The chemical problem at this site was to cover exposed hydrophobic side chains while accommodating the charged and polar groups among them. The target, a DUF2147 domain-containing protein from Bacteroidales, presented strands bearing tyrosines, lysines and an arginine, beside a loop with valine, phenylalanine, isoleucine and an aspartate.

Target sequence: MSYPLVGLNKIYVFFVFTLCSVSTMAQSYLGVWEQINNDGQKGALVRIEKSSRANTYVGTIIHVFRYPQDILCTHCKGELHNKPVVGMQFMYDMEYKKGELVNGKIIDVKTGKTYYTKLSYNKQDDALLMRASVDASGFIGETQVWKRYK

The starting binder was a helical protein of 91 residues: MFEYLKKELRKIKKNAKNLEDLKERLSEFFAKLYKDNEKKFAKMNLEEFKKFFQKLFYTDLEFLPEFDLEEANAIVKVMIKTFKEFKEKKQ

Predicted structure:
């Protein structure tokens, strides 16, 4: 009675499914992604990783295509003004919620302008959908499809 | 129309005392805009409305740099809210 395989299997199966759902979705965002510009050309390699803050994720440019690797962000504001684009944490404050990375910010390094960002993951294509928007709800903006790198 | 919108939004930003005052002025402005251009906006669905205003925000870099993240968010939120209210009154 205290150790029926059926009862124990229910508990373990339910627990495993719950853990896998949370772990798998969050971890699916991590790694290096190939950022594709709206004109269809490769823009950058972006590393998405967990930050030191709880439930917070960041994105760092680790390589740029079509530009020298020492290109500076001349239009960035504040501390980022004239800093190297490669190595810049241009995505920040992303939070994992209900299968998505939400409430984030993304800097357009060409203009220095900051947008809201939300990421979703397409398991079938192993692809990131990156929405950048003027408003927090994502109404006015654009979506890029990023491919996992290697 | 986009030059008119940019000019009026700049005036509203200049005259607003804070974010809440900005939202109130935006609400009045967009409500009047839709009423004054009723033939145009009454026929738009939400997707056409989105496409119309998408051009305002993505084709004029001068307009975008003047508004910070919170202000731009407020413009879009109020713009949508007042459009929905306008469409409800026409039903």
């Amino acid at each position: 009675m205290s150790y029926p395989l059926v009862g124990l299997n229910k508990i373990y199966v339910f627990f495993v499914f719950t853990l896998c759902s949370v772990s798998t979705m969050a971890q699916s965002y991590l790694g290096v992604w190939e950022q594709i510009n709206n004109d269809g050309q490769k823009g950058a390699l972006v590393r998405i990783e967990k930050s030191s803050r709880a439930n917070t994720y960041v994105g760092t440019i680790i390589h740029v295509f079509r530009y020298p690797q020492d290109i500076l962000c001349t239009h960035c504001k504040g501390e980022l003004h004239n800093k190297p684009v490669v190595g810049m944490q241009f995505m920040y404050d992303m939070e994992y919620k209900k299968g998505e990375l939400v409430n984030g910010k993304i800097i357009d390094v060409k203009t220095g302008k900051t947008y809201y960002t939300k990421l979703s993951y397409n398991k079938q294509d192993d692809a990131l959908l990156m929405r950048a928007s003027v408003d927090a709800s994502g109404f006015i903006g654009e979506t890029q499809v990023w491919k996992r790198y290697k | 129309m986009f030059e008119y919108l940019k000019k009026e939004l700049r005036k509203i930003k200049k005259n607003a005392k804070n974010l809440e005052d900005l939202k109130e002025r935006l609400s009045e402005f967009f409500a009047k805009l839709y009423k004054d251009n009723e033939k145009k906006f009454a026929k738009m669905n939400l997707e056409e409305f989105k496409k119309f205003f998408q051009k305002l925000f993505y084709t004029d870099l001068e307009f975008l740099p003047e508004f910070d993240l919170e202000e731009a968010n407020a413009i879009v939120k109020v713009m949508i809210k007042t459009f929905k209210e306008f469409k409800e009154k026409k039903q």

All structures and changes in binding came from a prediction model, and none was measured. Each mutant was compared with its parent, the best design up to that point.

## Positions 58 and 79

The first mutant had leucine in place of both Tyr58 and Met79. The tyrosine, on helix 4, had rested against the target's Gly141 and Glu142, while the methionine, on helix 6, had no consistent contact. Predicted affinity was maintained, and the starting design remained the parent. Leu58 kept both contacts and added the target's Ile140, while Leu79 stayed unengaged, suggesting that an aromatic ring was dispensable at 58.

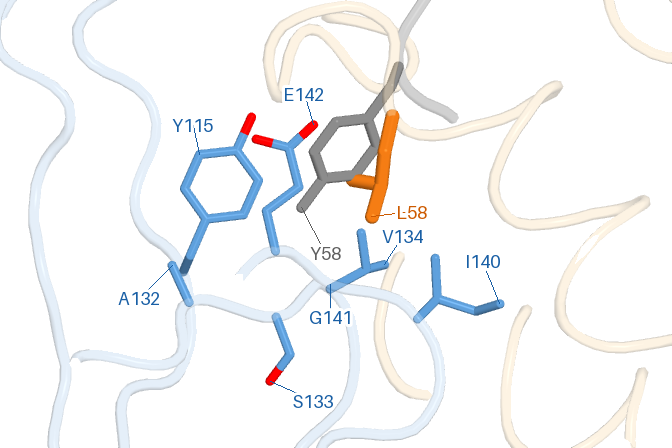
Leucine in place of Tyr58 near the target's Ile140, Gly141 and Glu142, with the old side chain gray, the new one orange and target residues blue. In every panel, a dashed line is a polar contact in that particular model; the text follows the consensus of the predictions, so the two can differ.

## Position 80

Next came glutamate in place of Ile80, a helix 6 residue lying against the target's Phe139. The prediction put this mutant on par with the parent, and it was not kept. Glu80 still met the ring, perhaps through its methylenes, with the charge left in solvent. The binder's Leu64 and Met79 also picked up hydrophobic contacts, without net benefit.

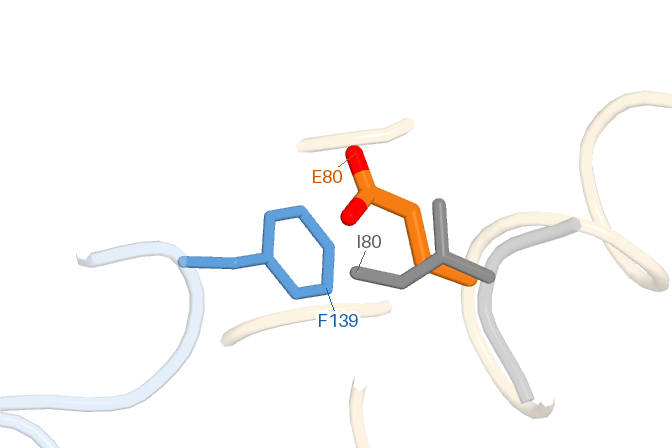
Glutamate in place of Ile80, with the target's Phe139.

## Position 72

Valine went in place of Ala72, which grazed the target's Val134 from helix 6. Computed binding was sharply down, and the mutant was dropped. The model could not place it reliably, so its contacts were unknown. A beta-branched side chain may have suited the helix, or the space beside Val134, less well than a methyl group.

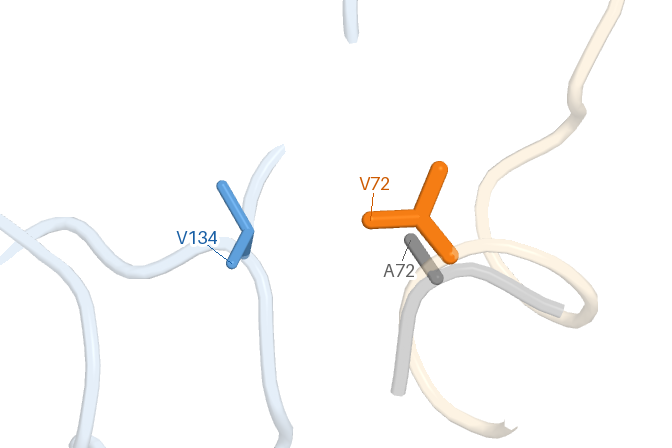
Valine in place of Ala72, with the target's Val134.

## Position 67

This mutant had glutamate in place of Phe67, a loop residue that only brushed the target's Lys113. The model placed it far below the parent. No dependable complex emerged, despite the prospect of pairing an acid with that lysine. Since the phenylalanine touched so little of the target, it may have served mainly to support the binder's own loop.

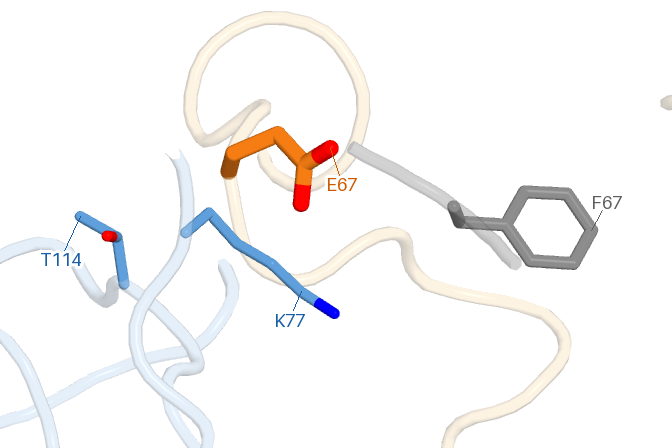
Glutamate in place of Phe67, overlaid on the earlier design's pose, with the target's Lys77 and Thr114.

## Positions 46 and 70

Valine in place of Leu46 came with aspartate in place of Glu70. The leucine, on helix 4, had leaned on the target's Phe139, and the glutamate, on helix 6, had skimmed its Tyr116. In silico, affinity declined, so the parent stood. Val46 no longer reached Phe139, Asp70 remained marginal, and the binder's Tyr58 lost the target's Gly141. Both new residues are shorter and less favorable in helices, and either could have been responsible.

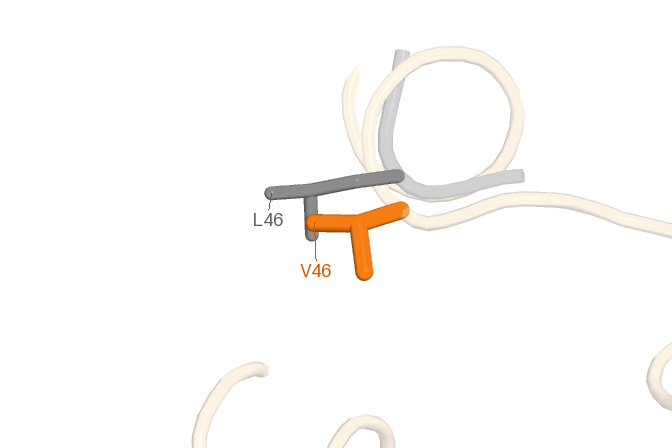
Valine in place of Leu46, with the old binder overlaid on the new pose and no target residue near enough to draw.

## Position 76

Methionine was tried in place of Val76, which sat on helix 6 amid the target's Val134, Asp135, Phe139 and Ile140. This made a much poorer predicted binder than the parent. Its position on the target was too uncertain to interpret, but the longer chain plausibly overfilled a space that valine fitted closely.

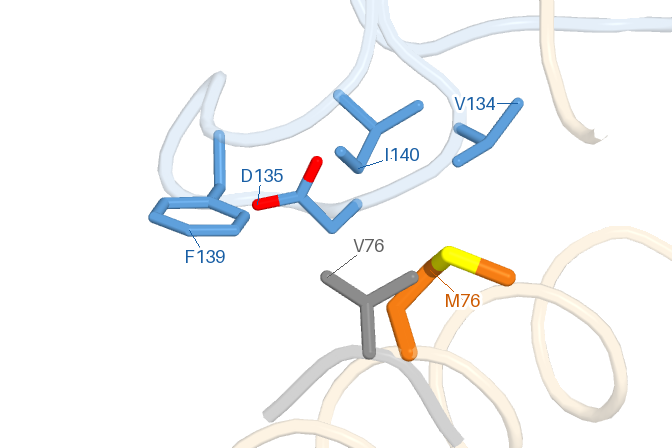
Methionine in place of Val76, with the target's Val134, Asp135, Phe139 and Ile140.

## Position 23

Glutamate went in place of Lys23, on helix 2, which had no lasting contact with the target. Predicted affinity increased, and this mutant became the parent. Glu23 was equally uninvolved, so contacts did not explain the gain. The charge reversal may have stabilized the binder or eased its approach to a site carrying several basic residues.

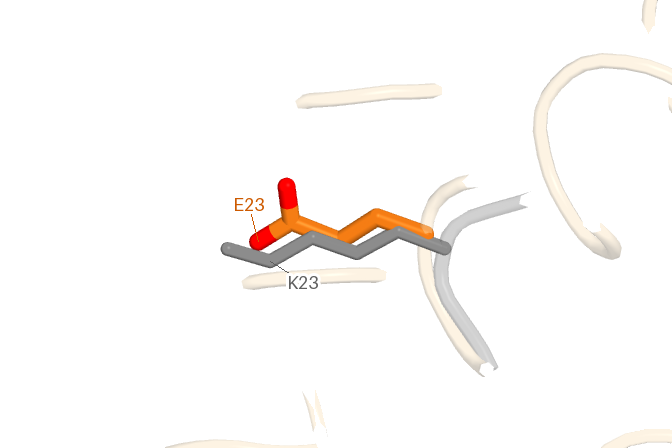
Glutamate in place of Lys23, with no target residue near enough to draw.

## Position 57

The next substitution was methionine in place of Phe57, on helix 4, which lightly touched the target's Val134 and Ile140. The result was likely a poorer binder, according to the model, and was set aside. Met57 actually packed more fully against both residues, although the binder's Tyr58 lost a hydrogen bond to the target's Glu142. The rigid ring may have braced the binder better than a flexible chain could.

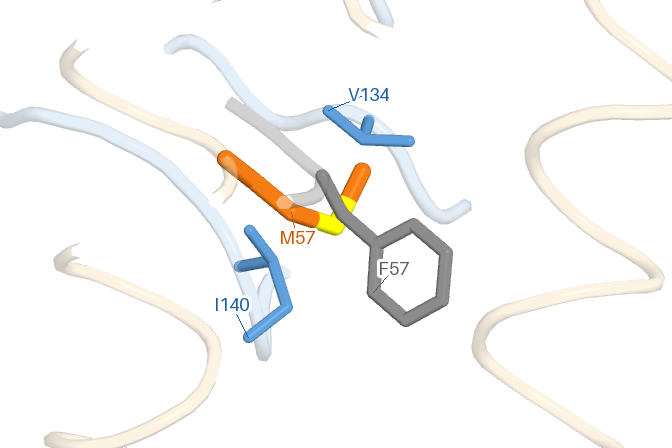
Methionine in place of Phe57, with the target's Val134 and Ile140.

## Position 73

Arginine went in place of Asn73. From helix 6, the asparagine had nestled against the target's Tyr116 and Asp135 and hydrogen-bonded to the backbone of its Ala136. Predicted binding fell steeply, and the parent was retained. No convincing arrangement was found for the complex. Arginine can donate hydrogen bonds, but was probably too long to reproduce the amide's geometry.

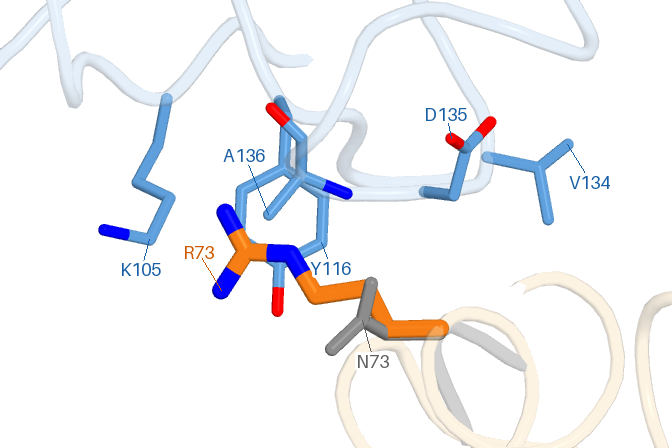
Arginine in place of Asn73, overlaid on the earlier design's pose, with the target's Tyr116, Asp135 and Ala136.

## Position 68

Tyrosine was put in place of Asp68, a loop residue in glancing contact with the target's Lys113. The prediction ranked it below the parent, which stayed. Tyr68 made the same faint contact, leaving the decline unexplained. Aspartates just before a helix often cap it, and this one may have done so for helix 6.

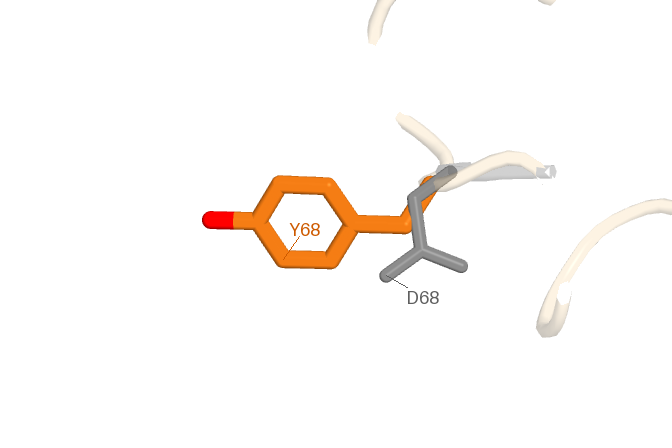
Tyrosine in place of Asp68, with no target residue near enough to draw.

## Position 69

This mutant carried valine in place of Leu69, which lay across the target's Lys105, Thr114, Tyr115 and Tyr116 from helix 6. In silico, affinity was on par with the parent, and leucine was kept. Val69 reached all the same residues, so a smaller aliphatic group apparently sufficed to cover this strand surface.

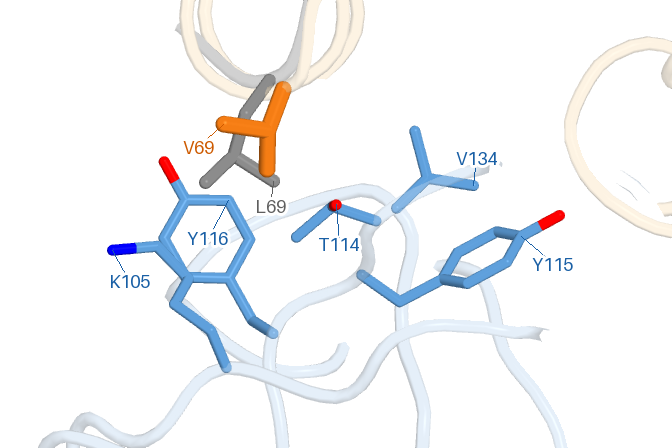
Valine in place of Leu69, with the target's Lys105, Thr114, Tyr115 and Tyr116.

## Positions 50 and 51

Arginine in place of Lys50 was combined with glutamate in place of Lys51, both on helix 4. Lys50 had lain on the target's Phe139, close to the like charge of its Arg131, while Lys51 had no regular partner on the target. Together they made a better predicted binder, which became the parent.

Arg50 kept the same neighbors and Glu51 stayed out of contact. The binder's Phe57 now packed against the target's Ile140, and its Met79 against Phe139. Tyr58 lost its hydrogen bond to the target's Glu142 here too, so that bond seemed dispensable. A guanidinium beside the aromatic ring or the lower net charge might have helped, but neither substitution was tested alone.

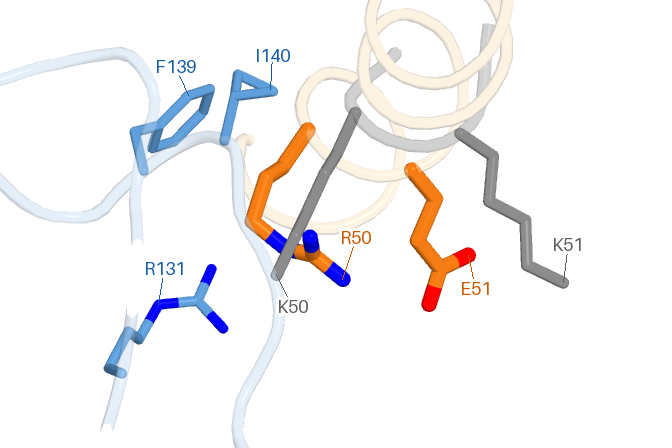
Arginine in place of Lys50 and glutamate in place of Lys51, with the target's Arg131, Phe139 and Ile140.

## Position 65

Aspartate went in place of Pro65, on helix 5, which had made no persistent target contact. Predicted affinity rose, and the substitution was carried forward. Asp65 just reached the target's Lys113, and the neighboring binder residue Leu64 settled against Lys113 and Val134. Removing proline may have let this segment adjust, with some help from the opposite charges.

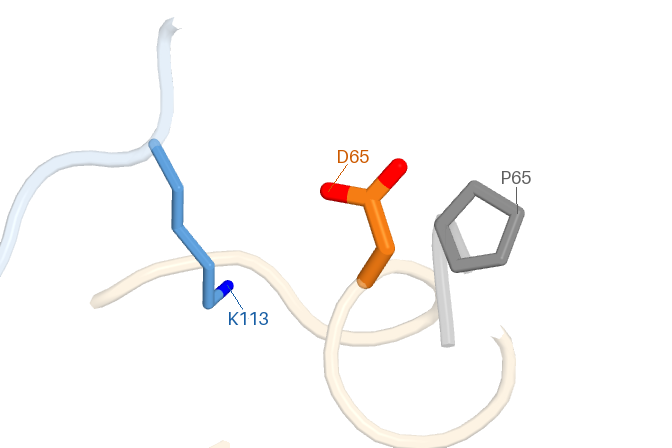
Aspartate in place of Pro65, with the target's Lys113.

## Position 46

Phenylalanine was tried in place of Leu46, which still rested on the target's Phe139. The model judged it likely on par with the parent, and it was not adopted. Phe46 made only slight contact with the target's ring, so close packing from this position did not appear essential.

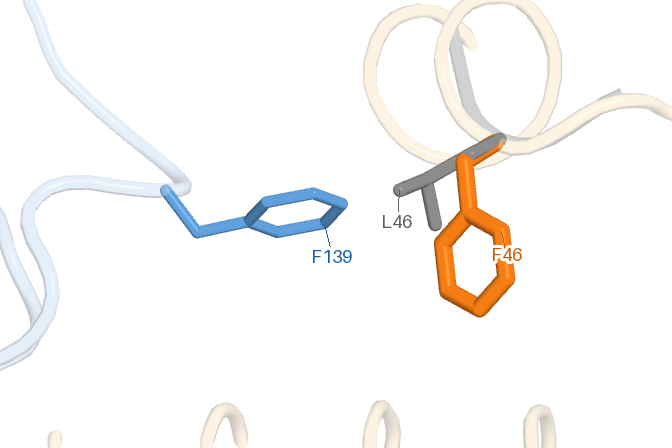
Phenylalanine in place of Leu46, with the target's Phe139.

## Positions 69 and 72

Tryptophan went in place of both Leu69, which covered the target's Lys105 and Thr114 through Tyr116, and Ala72, which grazed its Val134. Computed binding was far down, and the pair was discarded.

Trp69 hydrogen-bonded to the target's Thr114 backbone but lost Tyr115, while Trp72 pressed on Val134. The binder's Asp65 gained a salt bridge to Lys113, and its Asn73 a hydrogen bond to Tyr116. However, Asn73 lost its packing against the target's Asp135, and Val76 against Ile140. The added bulk may have shifted helix 6 off the target loop, though neither tryptophan could be singled out.

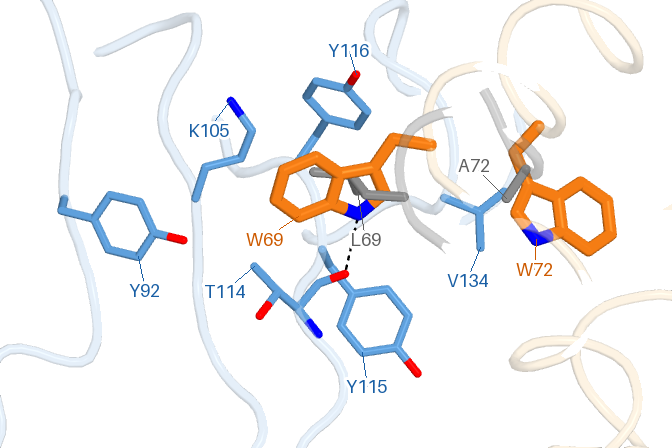
Tryptophan in place of Leu69 and Ala72, with the target's Lys105, Thr114, Tyr115, Tyr116 and Val134.

## Position 72 with isoleucine

Isoleucine was then put in place of Ala72, at the fringe of the target's Val134. The model placed it below the parent, so alanine stayed. Ile72 made fuller contact with Val134, to no advantage. Its penalty was milder than that of the smaller valine in an earlier parent, so volume alone was no explanation. Both are beta-branched, and alanine may simply have suited this helical position better.

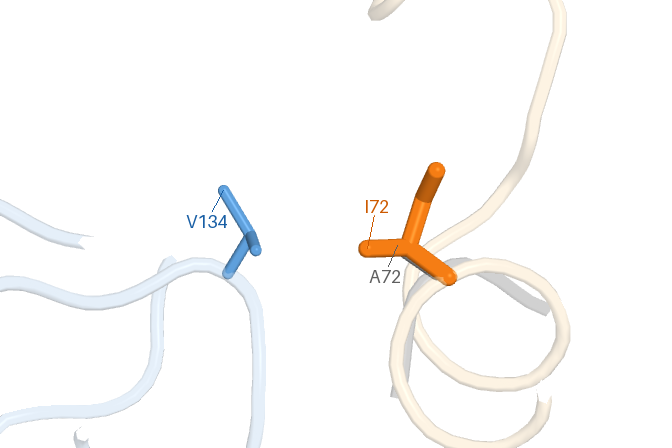
Isoleucine in place of Ala72, with the target's Val134.

## Position 73 with leucine

Leucine went in place of Asn73, which touched the target's Tyr116 and Asp135 and bonded to its Ala136 backbone. In silico, affinity declined greatly, and the parent stood. As with arginine, no trustworthy complex was obtained. Leucine is near asparagine in size but cannot hydrogen-bond through its side chain, suggesting that the site needed both polarity and a short reach.

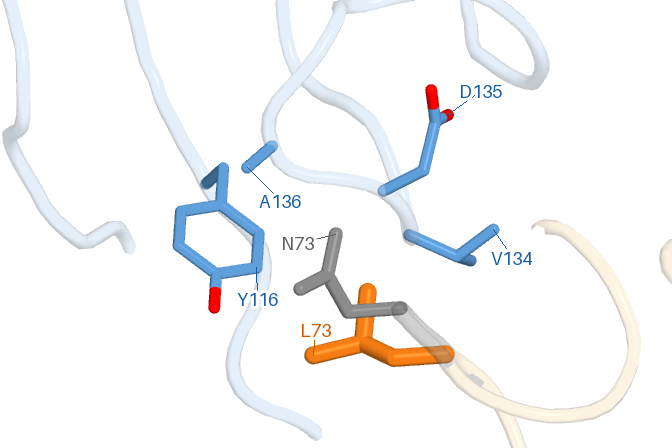
Leucine in place of Asn73, with the target's Tyr116, Val134, Asp135 and Ala136.

## The resulting design

The best design carried glutamate in place of Lys23 and Lys51, arginine in place of Lys50, and aspartate in place of Pro65. It was predicted to bind far better than the start, with a confidently modelled interface.

Final sequence: MFEYLKKELRKIKKNAKNLEDLEERLSEFFAKLYKDNEKKFAKMNLEEFREFFQKLFYTDLEFLDEFDLEEANAIVKVMIKTFKEFKEKKQ

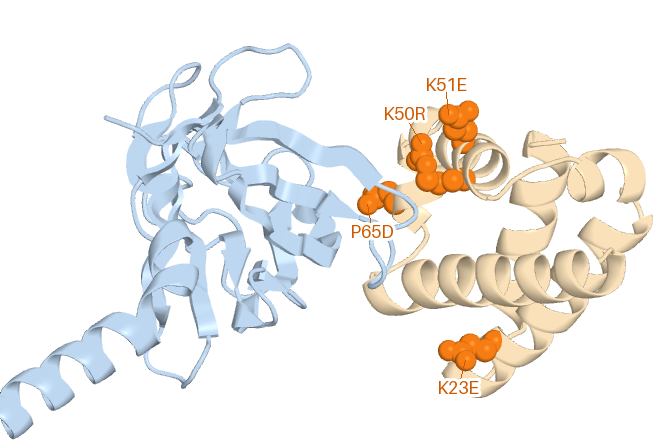
The final complex, with the target pale blue, the binder pale orange and side chains differing from the start as orange spheres.

## What the target wanted

The predictions favored a closely fitted helix 6, with a short, polar asparagine at 73 for the target's Ala136 backbone, a compact valine at 76 against its hydrophobic loop, and alanine at 72. Leucine or valine at 69 covered the strands. The binder's Leu46, Phe49, Arg50, Met79 and Ile80 surrounded the target's Phe139, with some latitude at 46 and 80. Phe57 and Tyr58 met the target's Ile140, while Gln54 bonded to its Gly141 backbone. Leu64 packed against the target's Lys113, and the backbone of Phe67 hydrogen-bonded to it.

The predicted gains all came with added negative charge at peripheral positions, namely 23, 51 (alongside Arg50) and 65, although an acid was no help at 80 and very costly at 67. The predictions argued against enlarging 72 or 76, replacing Asn73, or giving up Phe57, Phe67 or Asp68, even where a substitution brought more contact with the target.